# A minibinder for a LuxR-type helix-turn-helix domain

An arginine stands out on one helix of our target, its long, charged side chain set beside a patch of small and nonpolar residues. The target is an HTH luxR-type domain-containing protein from Burkholderiaceae, and our binder is a helical miniprotein of 91 residues. Every structure and binding effect we discuss comes from computation, with none measured.

Here is the target: MADRLTPRERDVLSLIADGLACKAIAARLCISEQTVRKHRRRLLGKTGAPNAAALCTLAIRQADTAPKPFLPSIHLPRRPASPHEN

And here is the starting binder: SPRARRLIRILMRRTLREARKMHRRGLMSRRQHRQIVRILRDVYRSGRARDPYDYIVLVVDRLLDVLEGPDGRRLLKRVVRAMHDIEDELQ

Modelled complex:
């Protein structure tokens, strides 16, 4: 389910939204590129995104909802519920 | 569906307008503007998109190849945000 992202997966998703490629993400998080690709693969499975472009699109949409006191819903093409304030 | 095709066409046309505004404001180069316009039109003409969200994803897939580096990615984010805003208005 999309609402079960690990903290590391959220870090990777946020950096995808900021436009970092896997090499740059690996450098920022001090992990291997292989590990970043592993996290991205898990993100694809958990979010239901069919490919990297869909994951990037979702990541940018999530970043576009500016943070306010605990306000988000995560909406995916298949409407998985997320326990967020919004 | 005919409704979906119409919505995709509106999304494309409004995105073209936003890209032109960004170019006039100096937020993209002339080359980048041409690439974005070409991609928006090519994805539309391909007929592969089933709905506006799918159109955005297909456009992003092409833009990732041409809008590289920090400046290119900032531009990508601006374009995608504009597309999401338009899609939300079409709901």

That arginine is the target's Arg61. Its helix also carries Ala53, Ala54, Cys56, Thr57, Ile60 and Asp64, while Asp18, Gly19 and Leu20 lie nearby, where another helix ends in a loop. The binder meets this surface with its third and fourth helices.

## The third helix and the target's Ala53

We begin with Val57Asn, in the binder's third helix, where the valine rests against the target's Ala53, Ala54 and Thr57. The predicted change in binding is a large decrease. No reliable bound arrangement emerges, probably because these methyl groups offer little to a polar amide.

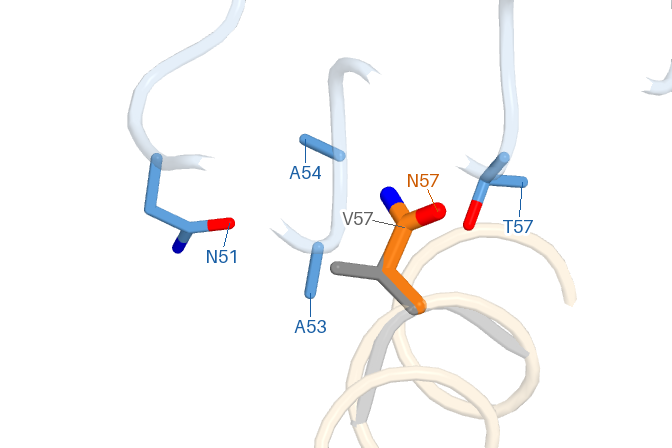
Val57Asn, overlaid on the earlier pose near the target's Ala53, Ala54 and Thr57, with the old side chain gray, the new one orange and target residues blue. These views use one predicted model apiece and draw its polar contacts as dashes; the text goes by what most predictions agree on, which may be fewer bonds.

Leu64Ile changes another binder residue touching the target's Ala53. Predicted binding strength seems far lower than for the best design so far, still our starting sequence. The complex has no dependable pose. Isoleucine is just as greasy, but branches closer to the backbone, so shape may be the trouble.

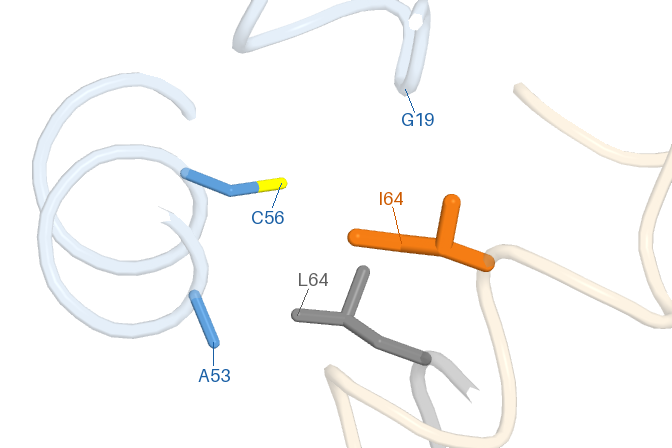
Leu64Ile beside the target's Gly19, Ala53 and Cys56.

The binder's Asp61 also lies against the target's Ala53. If we make Asp61Tyr, binding is expected to be much poorer. The binder finds no convincing placement, perhaps because the ring needs more room than this spot allows.

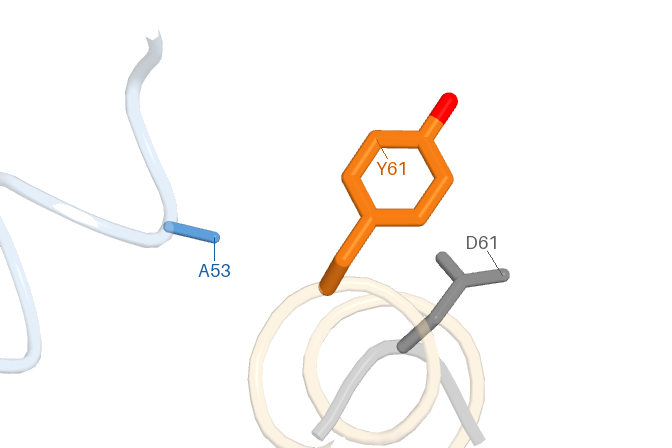
Asp61Tyr with the target's Ala53.

Asp61Phe swaps that same aspartate, next to the target's Ala53, for a ring without a hydroxyl. The computed effect on binding is a steep drop. Again the pose is uncertain, which points toward the bulk both rings share.

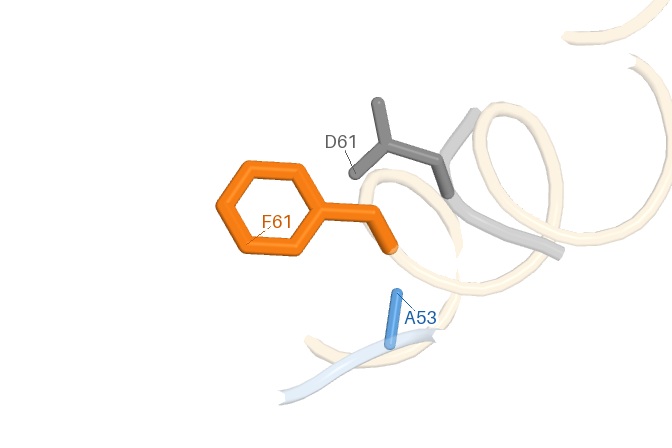
Asp61Phe with the target's Ala53.

## The loop at Gly19 and the neighboring patch

Now to the binder's fourth helix and Arg73Ser. The arginine touches the target's Gly19 and hydrogen-bonds to its backbone. Predicted binding for this variant seems far stronger than for the best design so far. Serine keeps both interactions and adds contact with the target's Leu20. The binder's Leu76 now meets Gly19, and its Lys77 settles against the target's Asp18. Glycine leaves its backbone exposed, and a short side chain plausibly lets the helix draw close. We carry Ser73 forward.

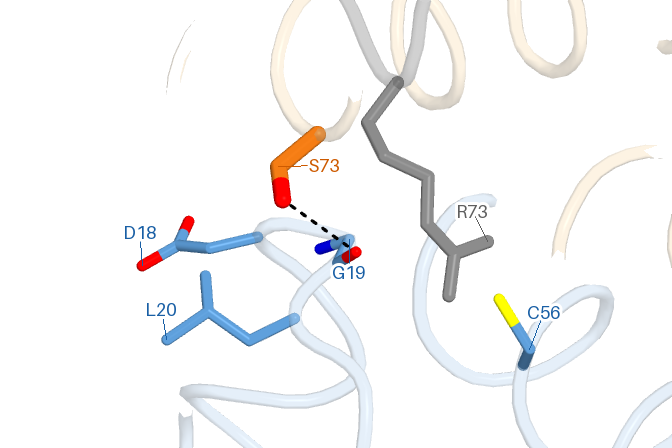
Arg73Ser among the target's Asp18, Gly19, Leu20 and Cys56.

Back on the third helix, Val60Thr alters a valine that sits against the target's Ala53 and Cys56. With this replacement, modelled binding is much poorer. The binder shifts, and threonine touches the target's Cys56 and Thr57 instead. The binder's Tyr53 and Val57 lose Thr57, and its Leu76 loses Gly19. Since threonine is about valine's size, polarity is the likely cause.

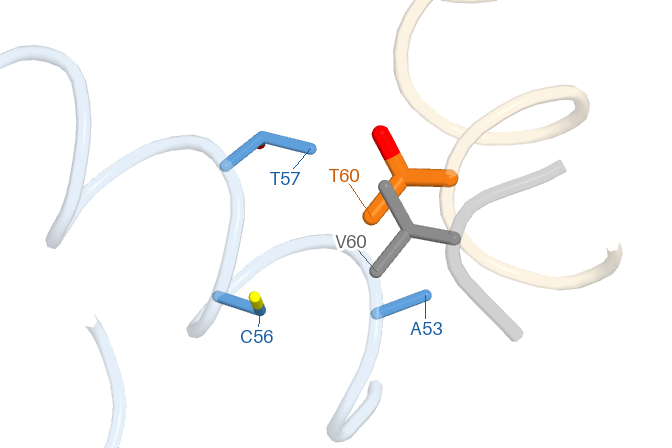
Val60Thr near the target's Ala53, Cys56 and Thr57.

Val60Asp puts a charge in place of that valine, over the target's Ala53 and Cys56. The predicted result is a large decrease in binding. No trustworthy pose appears. Burying a carboxylate is costly, and together with threonine this suggests a need for a nonpolar side chain.

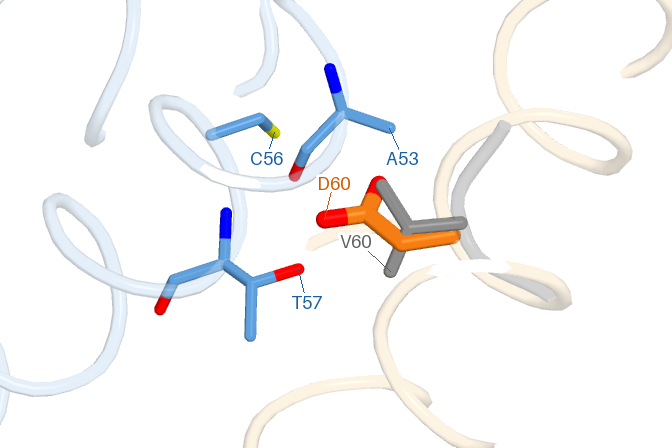
Val60Asp, overlaid on the earlier pose by the target's Ala53, Cys56 and Thr57.

Asp71Lys reverses a charge on the fourth helix, at a residue with no lasting hold on the target. Computed binding seems weaker than for the best design so far. Lysine makes no stable contact either, yet the binder's Leu76 leaves the target's Gly19. The contacts don't tell us why.

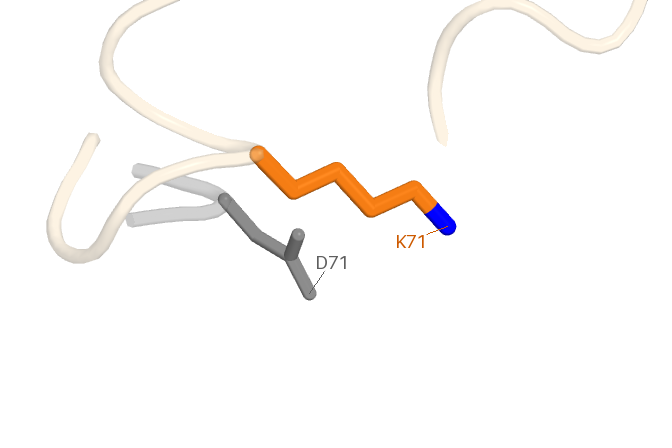
Asp71Lys, with no target residue near enough to draw.

Ser73Tyr replaces the serine that hydrogen-bonds to the target's Gly19 backbone and touches Gly19 and Leu20. If we make it, binding is expected to be far poorer. Tyrosine bonds to the backbone of the target's Ile16 and lies against Asp18, Gly19 and Cys56, but the binder's Leu76 loses Gly19 and its Lys77 no longer nestles against Asp18. Like the original arginine, it may be too large to let its neighbors approach.

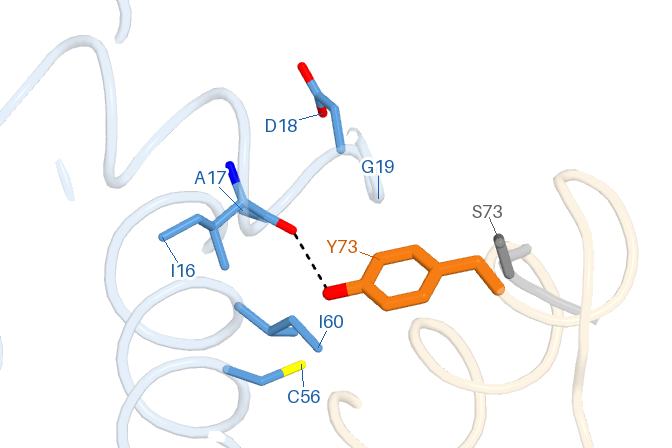
Ser73Tyr near the target's Ile16, Asp18, Gly19 and Cys56, with the old binder overlaid on the new pose.

Next is Leu64Met, at a third-helix leucine now touching both Ala53 and Cys56 of the target. The modelled change in binding is a sharp decrease. Methionine keeps those partners, although the binder's Leu76 comes away from Gly19. As with isoleucine, hydrophobicity alone seems insufficient, and leucine's particular shape may matter.

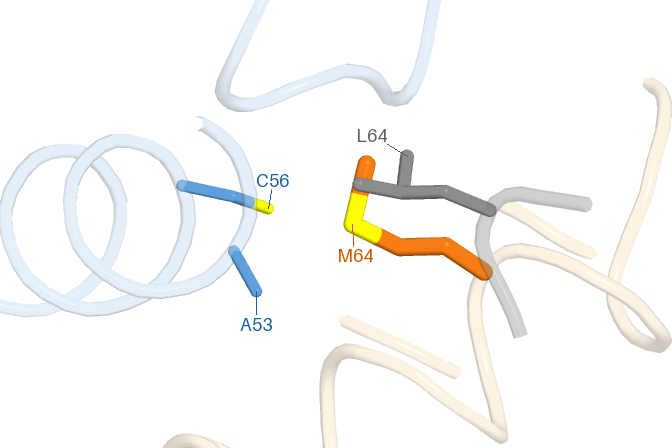
Leu64Met against the target's Ala53 and Cys56.

Leu76Trp changes the fourth-helix leucine that rests on the target's Gly19. Predicted binding strength falls far below that of the best design so far. The complex cannot be placed with confidence, and a large indole may simply not fit against the loop.

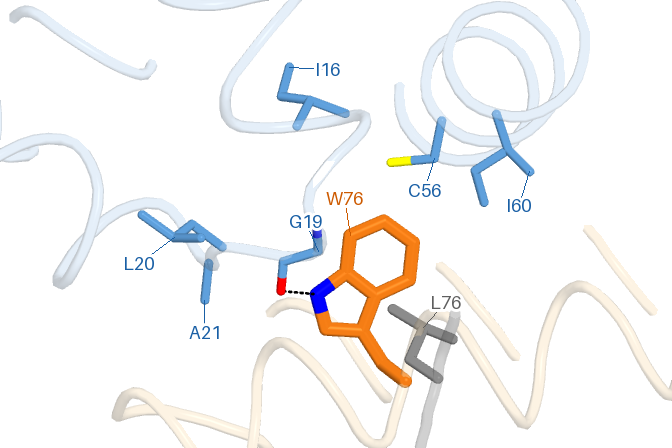
Leu76Trp amid the target's Ile16, Gly19, Leu20, Cys56 and Ile60.

## Around the target's Asp18, Ile60 and Arg61

The binder's Lys77 leans on the target's Asp18 and forms a salt bridge with it. With Lys77Arg, binding is predicted to be much poorer. Arginine keeps the bridge but lies against the target's Ile60 instead, and the binder's Ser73 loses its hydrogen bond to Gly19. The binder's Asp85 also moves away from the like-charged Asp64 of the target, evidently without compensating. The broader guanidinium group may disturb the fit at the loop.

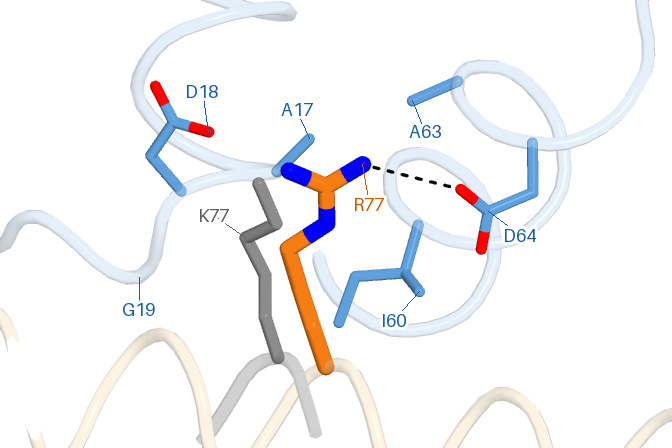
Lys77Arg near the target's Asp18, Gly19, Ile60 and Asp64.

A turn further along, Val80Asn replaces a valine in contact with the target's Ile60. The computed change in binding is a large loss. No firm pose is found, presumably because an amide makes a poor partner for isoleucine's hydrocarbon.

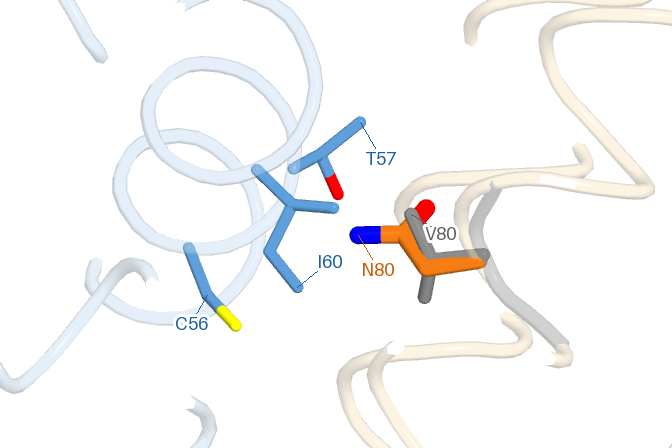
Val80Asn, overlaid on the earlier pose by the target's Cys56, Thr57 and Ile60.

Ile56Ser takes us to the third helix, where the isoleucine only grazes the target's Thr57. Modelled binding seems weaker than for the best design so far. Serine hydrogen-bonds to the target's Arg61, and the binder's Tyr53 gains contact with that arginine. However, the binder's Asp88 loses its salt bridge to Arg61, and its His84 loses a hydrogen bond to the target's Thr57 backbone. The new interactions apparently fail to repay those losses.

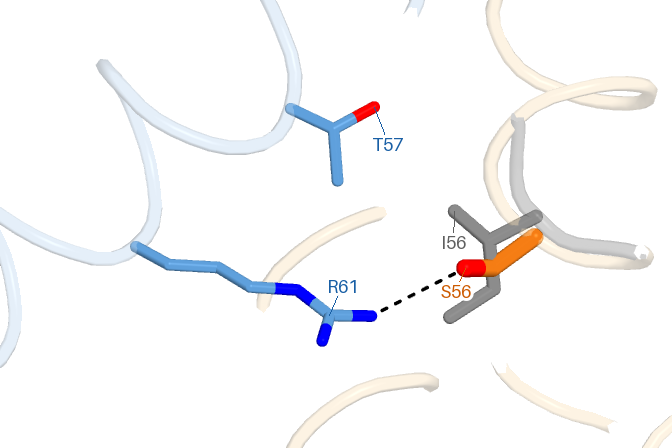
Ile56Ser with the target's Thr57 and Arg61.

Leu76Arg returns to the binder's leucine on the target's Gly19. If we make it, binding is expected to be far poorer. Arginine merely brushes the target's Gly19 and Cys56. Taken with tryptophan, this suggests that the spot favors a nonpolar side chain of moderate size.

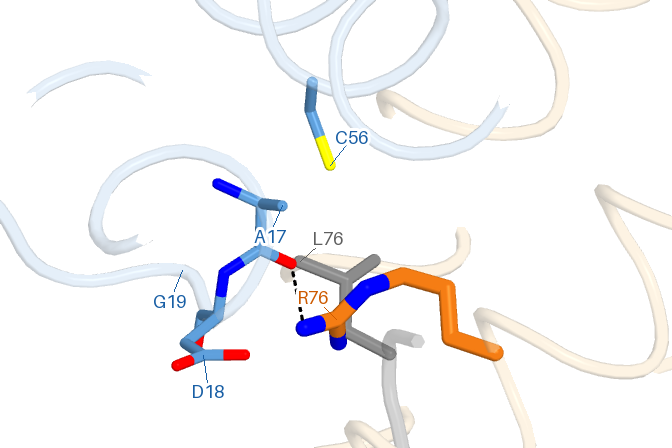
Leu76Arg near the target's Asp18, Gly19 and Cys56.

Glu87Pro comes late in the fourth helix, where the glutamate forms a salt bridge with the target's Arg61. The predicted effect on binding is a large decrease. No credible pose remains. Proline removes the charge and also tends to break helices, and we cannot separate those effects.

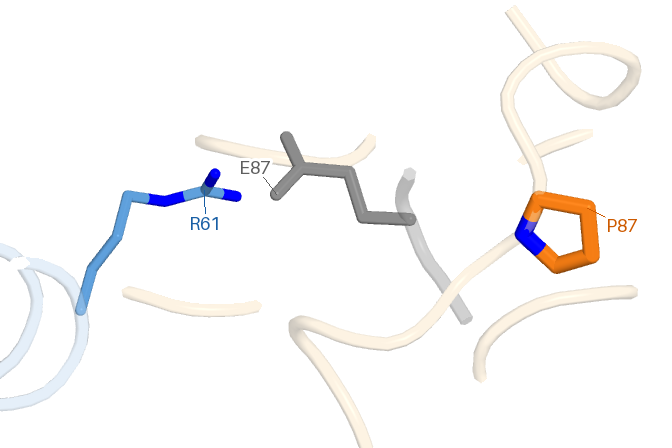
Glu87Pro, overlaid on the earlier pose beside the target's Arg61.

His84Leu alters a fourth-helix histidine that lies against the target's Arg61, hydrogen-bonding to it and to the backbone of the target's Thr57. Predicted binding seems far stronger than for the best design so far. Leucine gives up the hydrogen bonds but stays against Arg61, which the binder's Tyr53 now touches too. Arginine has a hydrocarbon stem, and covering it may be worth more than those polar interactions. We keep Leu84.

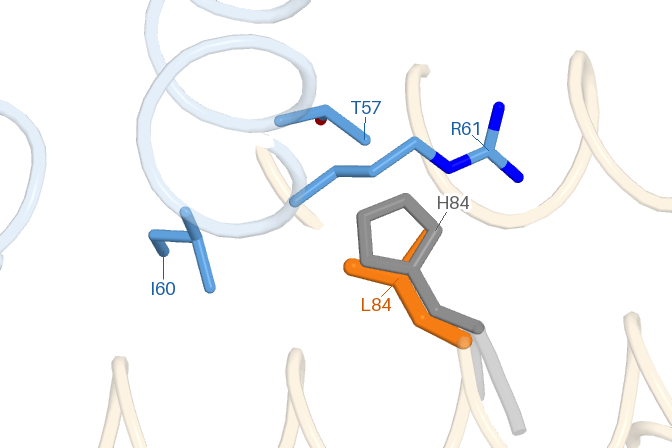
His84Leu with the target's Thr57, Ile60 and Arg61.

## What the target asks of a binder

The best design overall is Arg73Ser + His84Leu, with a confidently modelled interface and predicted binding far above the start.

Its sequence is: SPRARRLIRILMRRTLREARKMHRRGLMSRRQHRQIVRILRDVYRSGRARDPYDYIVLVVDRLLDVLEGPDGSRLLKRVVRAMLDIEDELQ

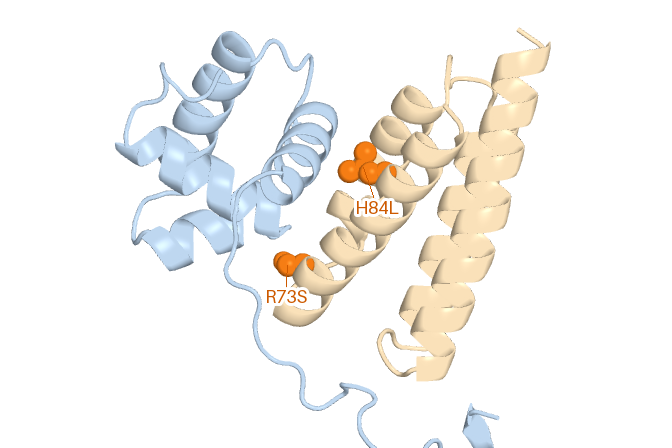
The final complex, with the target pale blue, the binder pale orange and the side chains that differ from the start as orange spheres.

The predictions favor compact nonpolar side chains over the target's helix: the binder's Val57, Val60 and Leu64 around Ala53 and Cys56, and its Val80 on Ile60. At the target's loop, they favor a small hydrogen-bonding residue at binder position 73, leucine at 76, and lysine at 77 to pair with Asp18.

The target's Arg61 appears to want both nonpolar cover, from the binder's Leu84 and Tyr53, and acidic partners, from its Glu87 and Asp88. The binder's Arg81 also pairs with the target's Asp64, though no design tests it.

The predictions argue against polar replacements at binder positions 56, 57, 60 and 80, bulky ones at 61, 73 and 76, lysine at 71 and proline at 87. They also advise caution with conservative swaps at 64 and 77, where similar chemistry does not appear to preserve the fit.